# Side-chain replacements in a nanobody against a Streptomyces DUF1902 protein

The starting design is a 113-residue nanobody modelled against a DUF1902 domain-containing protein from Streptomyces. Every structure and binding outcome here comes from computation, and none from measurement.

Target sequence: MATTTYWTWIVECDEPGTGRRIASEGEVLAPLDATEQEIRQRLFPDLTAELQRRYGAGFQVEDLAPSCRFDRK

Starting nanobody: DVQLVESGGGLVQPGGSLRLSCAASESKFDFADVAWYRQGPGEQRELVAVIFSSTFKIYADSVKGRFTISRDNAKNMVYLLMSNLRPEDTAVYYCNRDPDGPWGQGTQVTVSS

Computed backbone of the complex, before any changes:
């Protein structure tokens, strides 16, 4: 049964250029049985794009020492 | 050309709460990211929180779990709800759509017993 549900996500990472930590968060629709890796693969390109709009290009979120938490709502 | 106006600051005791408001002169926030920054005495301005037009939000790690950024597009407002305030949160708080754009005067938050 490939039902989707909302997942909450938190990704802590290094703020580009400052050395401080930031925590990004949001919600995403994904299958009830999604793995952490599947959610990361879906999320990280979008998160990279959003961070690059704010901080400029030249990084991927994977390079910012990310720490992740995903929870089904 | 759009300038955002900050309000809601004040003096509060440690552990207290405040809600800051960010008002825009434009009638629409639909496509704009809005960020709160703060600057303490002798400090560089630092990012506090961002609310995107998507579902994404960003928080500085120092305020994660204590501050909540939110948006009310019908009222053309962005808010920063600050809870469990600490003396180190003392700063002038600014909201902005573009970090290279114009800055408002900010709103002072002072956390002191």
């Amino acid at each position: 049964m490939a039902t989707t549900t909302y997942w909450t996500w938190i990704v802590e990472c290094d703020e580009p250029g400052t050395g401080r930590r930031i925590a990004s968060e949001g919600e995403v629709l994904a299958p009830l049985d999604a793995t952490e890796q599947e959610i990361r693969q879906r999320l990280f390109p979008d998160l990279t794009a959003e961070l690059q709009r704010r901080y400029g290009a030249g990084f991927q979120v994977e390079d910012l020492a990310p720490s992740c938490r995903f929870d089904r709502k | 050309d759009v300038q955002l106006v900050e309000s809601g600051g004040g003096l509060v005791q440690p552990g207290g709460s405040l809600r800051l408001s960010c008002a825009a002169s434009e009638s629409k926030f639909d496509f704009a990211d809005v960020a709160w920054y703060r600057q303490g005495p002798g400090e560089q301005r630092e990012l506090v929180a961002v609310i995107f037009s998507s579902t994404f939000k960003i928080y500085a790690d120092s305020v994660k779990g204590r501050f909540t950024i939110s948006r009310d597009n019908a009222k053309n407002m962005v808010y920063l709800l600050m809870s469990n305030l600490r003396p180190e949160d003392t700063a002038v708080y600014y909201c902005n759509r573009d970090p290279d754009g114009p800055w408002g005067q900010g709103t002072q938050v002072t956390v002191s017993s």

Numbering is sequential along each chain and follows no antibody scheme.

The nanobody sits with CDR2 along a target strand. Binder K57, Y59 and framework D61 make backbone-to-backbone hydrogen bonds with target E25, A23 and R21, respectively. Binder F56 lies among target W9, L43, D46, L47 and E50, while binder I58 touches target I22 and L51.

On a neighbouring target helix, E50 meets binder F52 and lies near binder D33, and R54 meets binder Y37 and V50. Binder E46 and K64 form salt bridges with target R20 and E12.

Each variant is compared with the parent sequence, meaning the best design so far.

## F52K

The F52K variant scores far below the parent sequence. In the parent, the CDR2 phenylalanine rests against target E50 on the helix. Lysine could in principle pair with that glutamate, but no reliable binding pose emerges. Losing the flat ring may matter more than gaining a complementary charge.

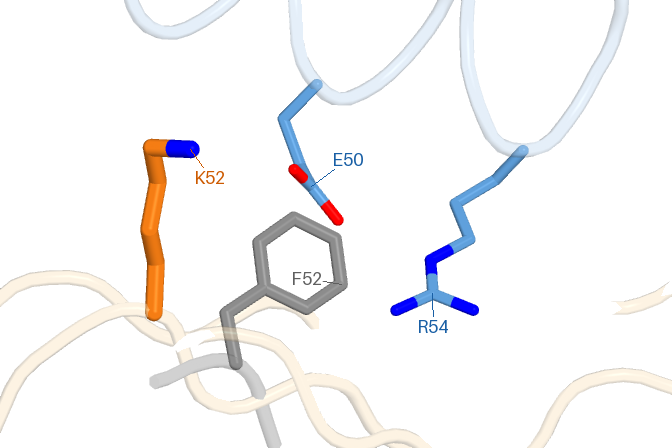
F52K beside target E50 and R54, with the old side chain gray, the new one orange and target residues blue. Throughout, dashed lines are the polar contacts of just the one model drawn; only those that persist from model to model count as bonds in the text.

## I58K

With I58K, predicted affinity is much lower. The CDR2 isoleucine contacts target I22 and L51, a nonpolar patch between strand and helix. The lysine variant cannot be placed with confidence, plausibly because a charge is costly to bury among such side chains.

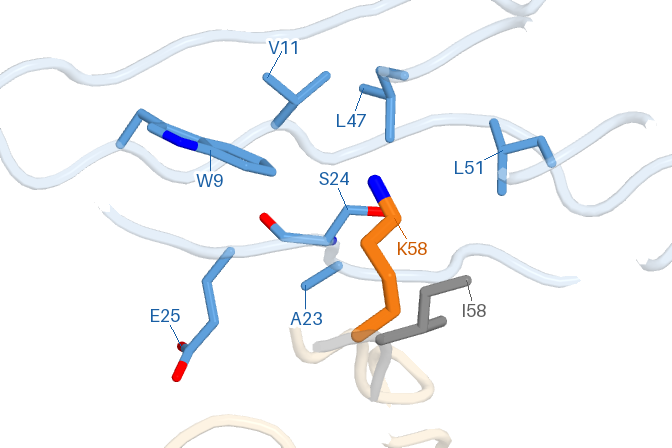
I58K laid onto the earlier design's pose, near target A23, S24, L47 and L51.

## I58L

I58L gives a better predicted binder. Leucine keeps the contact with target I22 and gives up the one with target L51. Elsewhere, binder S54 gains a hydrogen bond to target E50, and binder K57 now lies against target E25. Moving the side chain's branch point outward may let CDR2 settle more comfortably while keeping the position nonpolar. I58L joins the parent sequence.

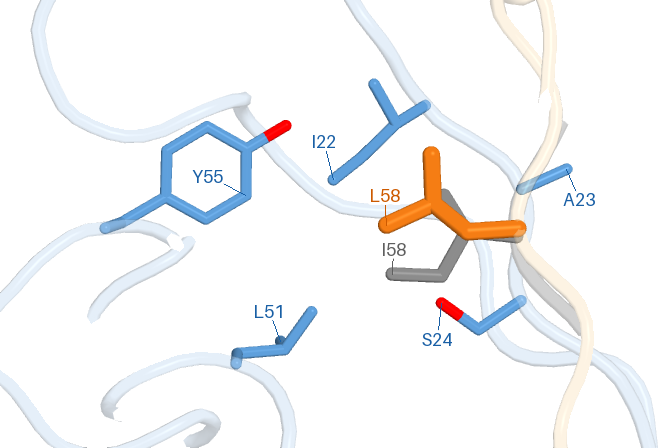
I58L with target I22, A23, S24, L51 and Y55.

## Y59S

The predicted effect of Y59S is strongly negative. This CDR2 tyrosine hydrogen-bonds to target A23 through its backbone and leans on target E25. Serine has the same backbone groups, yet the complex has no dependable pose. The large side chain therefore seems important, perhaps because it supports the strand pairing.

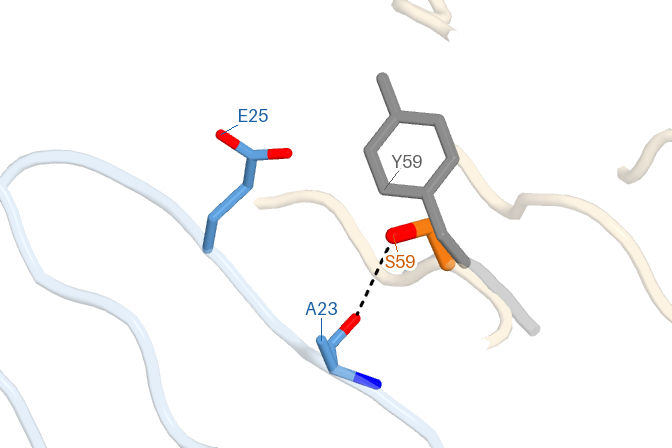
Y59S next to target A23 and E25.

## K57R

Predicted affinity increases with K57R. Like lysine, the arginine in CDR2 hydrogen-bonds to the backbone of target E25 and packs against that residue. It also adds salt bridges to target E25 and E27. Its broad guanidinium group probably suits two neighbouring carboxylates better than lysine's single amino group does. The parent sequence becomes K57R/I58L.

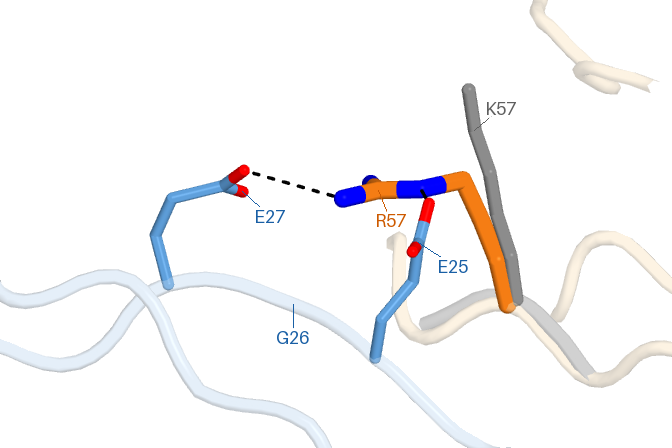
K57R alongside target E25, G26 and E27.

## D33S

D33S makes a much poorer predicted binder. The CDR1 aspartate sits near the like charge of target E50, but in the parent sequence it also forms a salt bridge with target R53. Serine hydrogen-bonds to target R54 instead, and the pose shifts. Binder Y37 and V50 lose their contacts with target R54, and binder S54 loses its bond to target E50. The salt bridge appears to help position the nanobody on the helix, outweighing any repulsion.

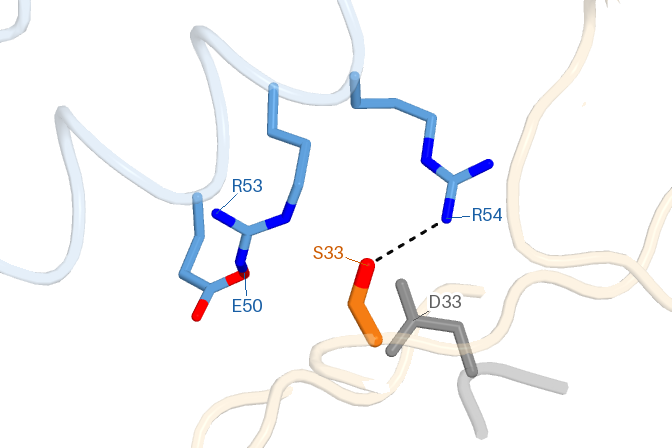
D33S facing target E50, R53 and R54.

## L58M

The L58M variant scores below the parent sequence. Methionine retains leucine's contact with target I22 and also reaches target Y55. The contacts alone do not explain the decline, though a longer, more flexible chain may cost more to hold in place.

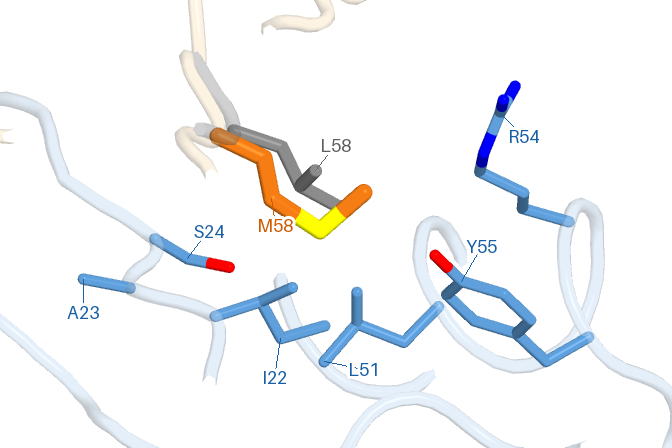
L58M among target I22, A23, S24, L51, R54 and Y55.

## S53D

Predicted affinity decreases with S53D. The CDR2 serine only grazes target R53, and aspartate makes no lasting contact with the target, so the nearby arginine yields no new salt bridge. The cause of the drop is unclear, but the added charge could disturb the loop.

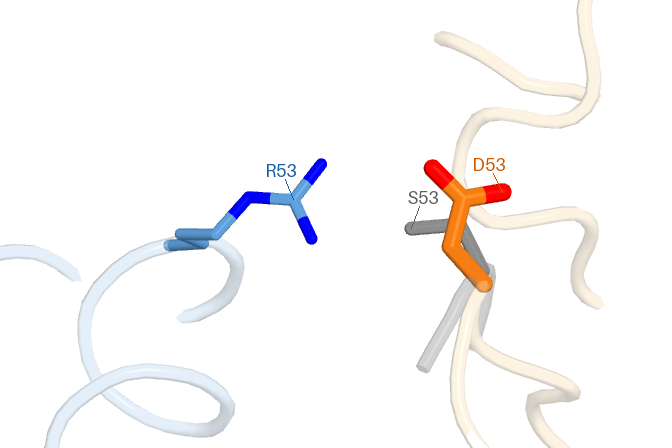
S53D near target R53.

## F52H

For F52H, predicted affinity is far lower. Histidine puts a smaller, more polar ring where phenylalanine packs against target E50, and the model finds no convincing pose. Taken with the lysine result, this suggests that the position needs a broad nonpolar face, which aromaticity alone does not supply.

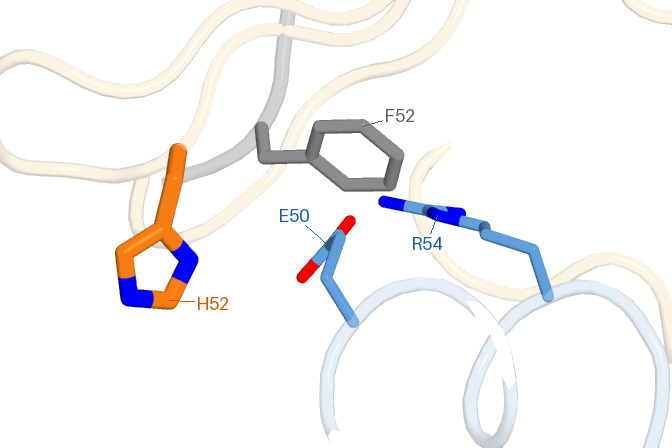
F52H with target E50 and R54.

## T55G

T55G has a positive predicted effect. In the starting design, this CDR2 threonine hydrogen-bonds to the backbone of target E27, but in the current parent it has no persistent target contact. Glycine has none either, so contacts do not account for the gain. One possibility is that glycine's backbone freedom eases the CDR2 turn. The parent sequence is now T55G/K57R/I58L.

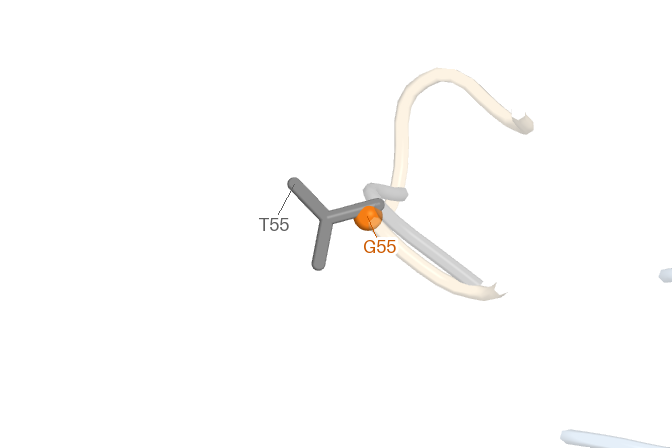
T55G, with no target residue close enough to be drawn.

## F56I

F56I leaves predicted affinity essentially unchanged. The CDR2 phenylalanine touches target W9, L43, D46, L47 and E50, whereas isoleucine keeps only W9. The wider contacts with the helix appear dispensable when a nonpolar side chain still meets the tryptophan. The parent sequence keeps F56.

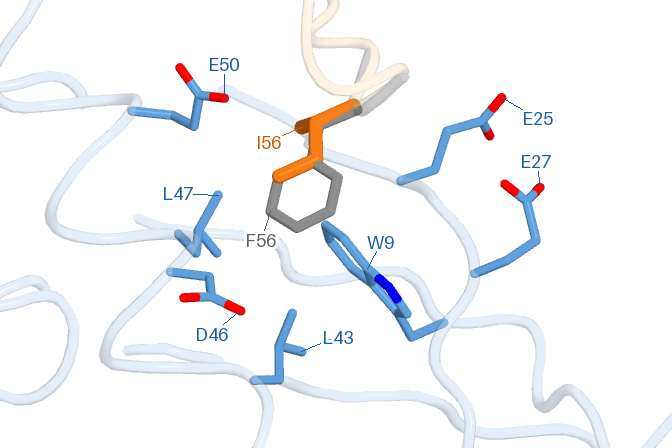
F56I near target W9, L43, D46, L47 and E50.

## F52N

The F52N variant is a far poorer predicted binder. Asparagine exchanges the ring's packing against target E50 for a hydrogen bond to it, while binder S54 loses its own bond to that glutamate. As with lysine and histidine, a polar group seems unable to stand in for the nonpolar ring.

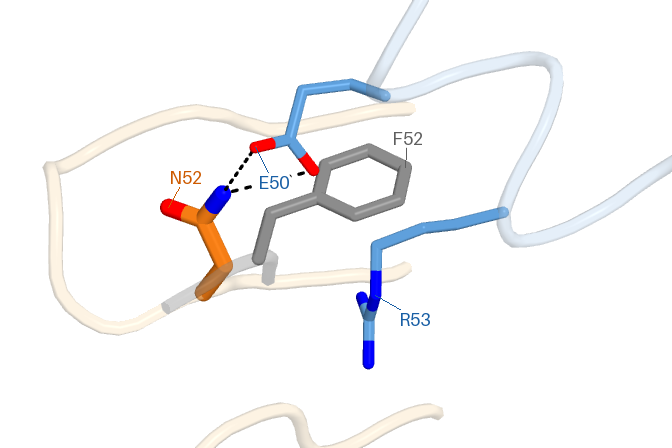
F52N beside target E50 and R53.

## L58F

Predicted affinity decreases sharply with L58F. Where leucine touches target I22, phenylalanine also reaches target A23, S24, L47 and L51. Further contacts appear between binder E46 and target R20, binder L47 and target E15, and binder F52 and target R54.

However, binder R57 loses its backbone hydrogen bond, packing and salt bridge with target E25. The bulky ring may wedge the strands apart, and the additional packing does not appear to compensate.

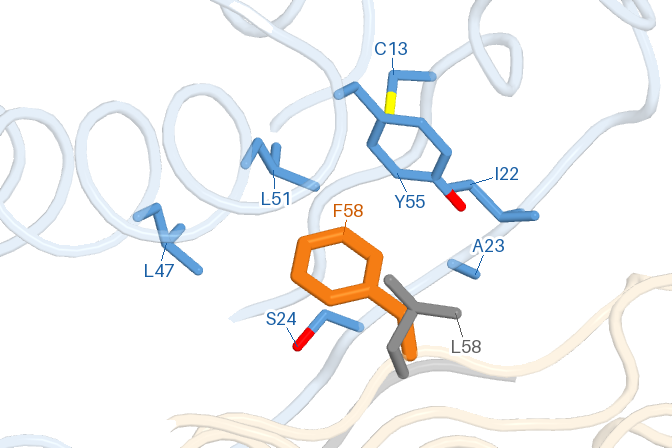
L58F among target I22, A23, S24, L47, L51 and Y55.

## F31L

The F31L variant scores about level with the parent sequence. Neither side chain at this CDR1 position makes a steady contact with the target, which fits a neutral exchange of nonpolar residues outside the interface. F31 stays.

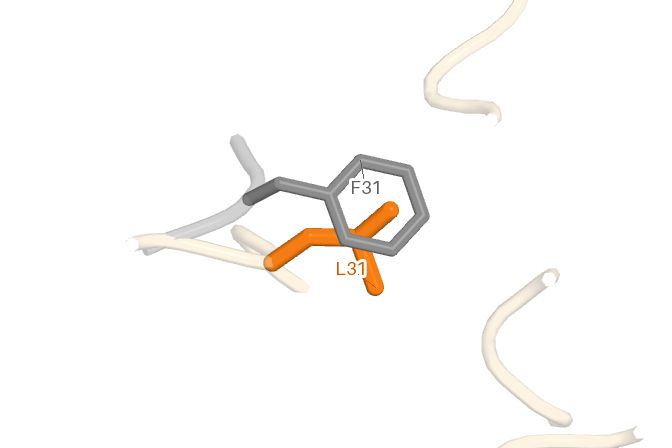
F31L, with no target residue near enough to show.

## F56M

The predicted effect of F56M is roughly neutral. Methionine preserves phenylalanine's contacts with target W9, D46, L47 and E50, losing only target L43. Together with isoleucine, it suggests that this site accepts nonpolar side chains of different shapes, all of which touch target W9. The replacement is not carried forward.

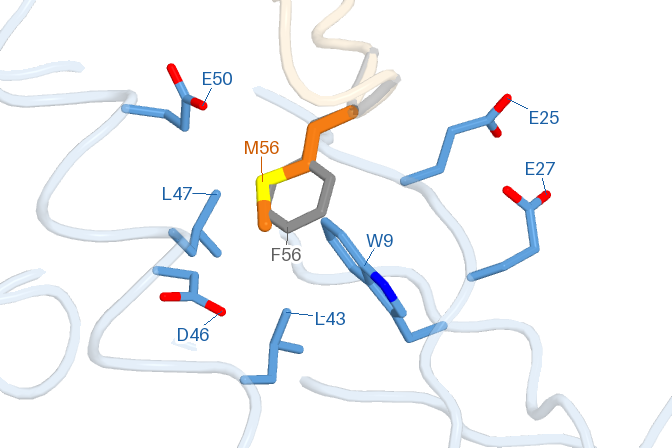
F56M near target W9, L43, D46, L47 and E50.

## Y59D

Y59D scores far below the parent sequence. Tyrosine's backbone bond to target A23 and its packing against target E25 give way to a complex with no trustworthy pose. Aspartate could repel that glutamate, but uncharged serine also does very poorly here, so loss of the large ring is the simpler shared explanation.

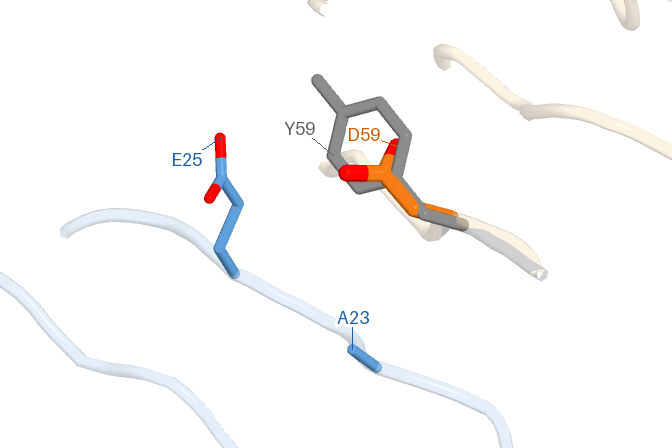
Y59D laid onto the earlier design's pose, beside target A23 and E25.

## The final design

The best design overall is T55G/K57R/I58L. It scores far above the starting design, and its interface is predicted with moderate confidence.

Final nanobody: DVQLVESGGGLVQPGGSLRLSCAASESKFDFADVAWYRQGPGEQRELVAVIFSSGFRLYADSVKGRFTISRDNAKNMVYLLMSNLRPEDTAVYYCNRDPDGPWGQGTQVTVSS

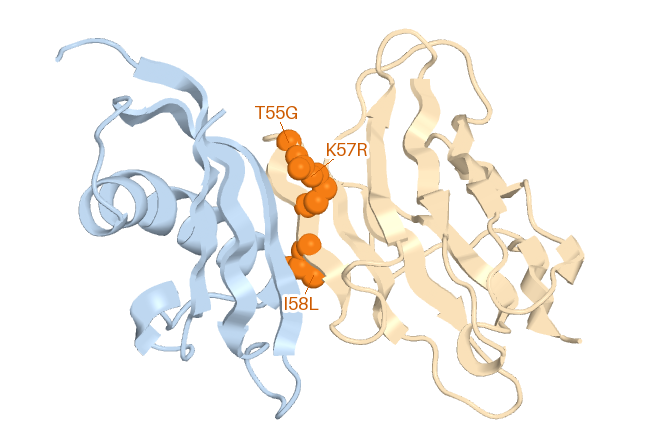
The whole final complex, with the target pale blue, the binder pale orange and side chains that differ from the start as orange spheres.

## What this target wants from a binder

The predictions favor a binder that pairs its backbone with the target strand at R21, A23 and E25. Along that stretch, they favor arginine at binder position 57 to engage target E25 and E27, leucine at 58 against target I22, and tyrosine at 59 against target E25. Charge, extra length or a bulky ring at 58 is best avoided, as are small polar residues at 59.

Against the target helix, the predictions favor keeping binder F52 on target E50 and binder D33 paired with target R53. Lysine, histidine and asparagine at binder position 52 are all disfavored, as are serine at 33 and aspartate at 53. Binder Y37, V50, S54, D61 and K64 also make contacts in the final model, but their side-chain preferences are untested.

Binder position 56 accepts phenylalanine, isoleucine or methionine against target W9, and glycine is preferred to threonine at binder position 55. Overall, the predictions favor side chains that preserve both the strand pairing and the hold on the helix over those that merely touch more of the target.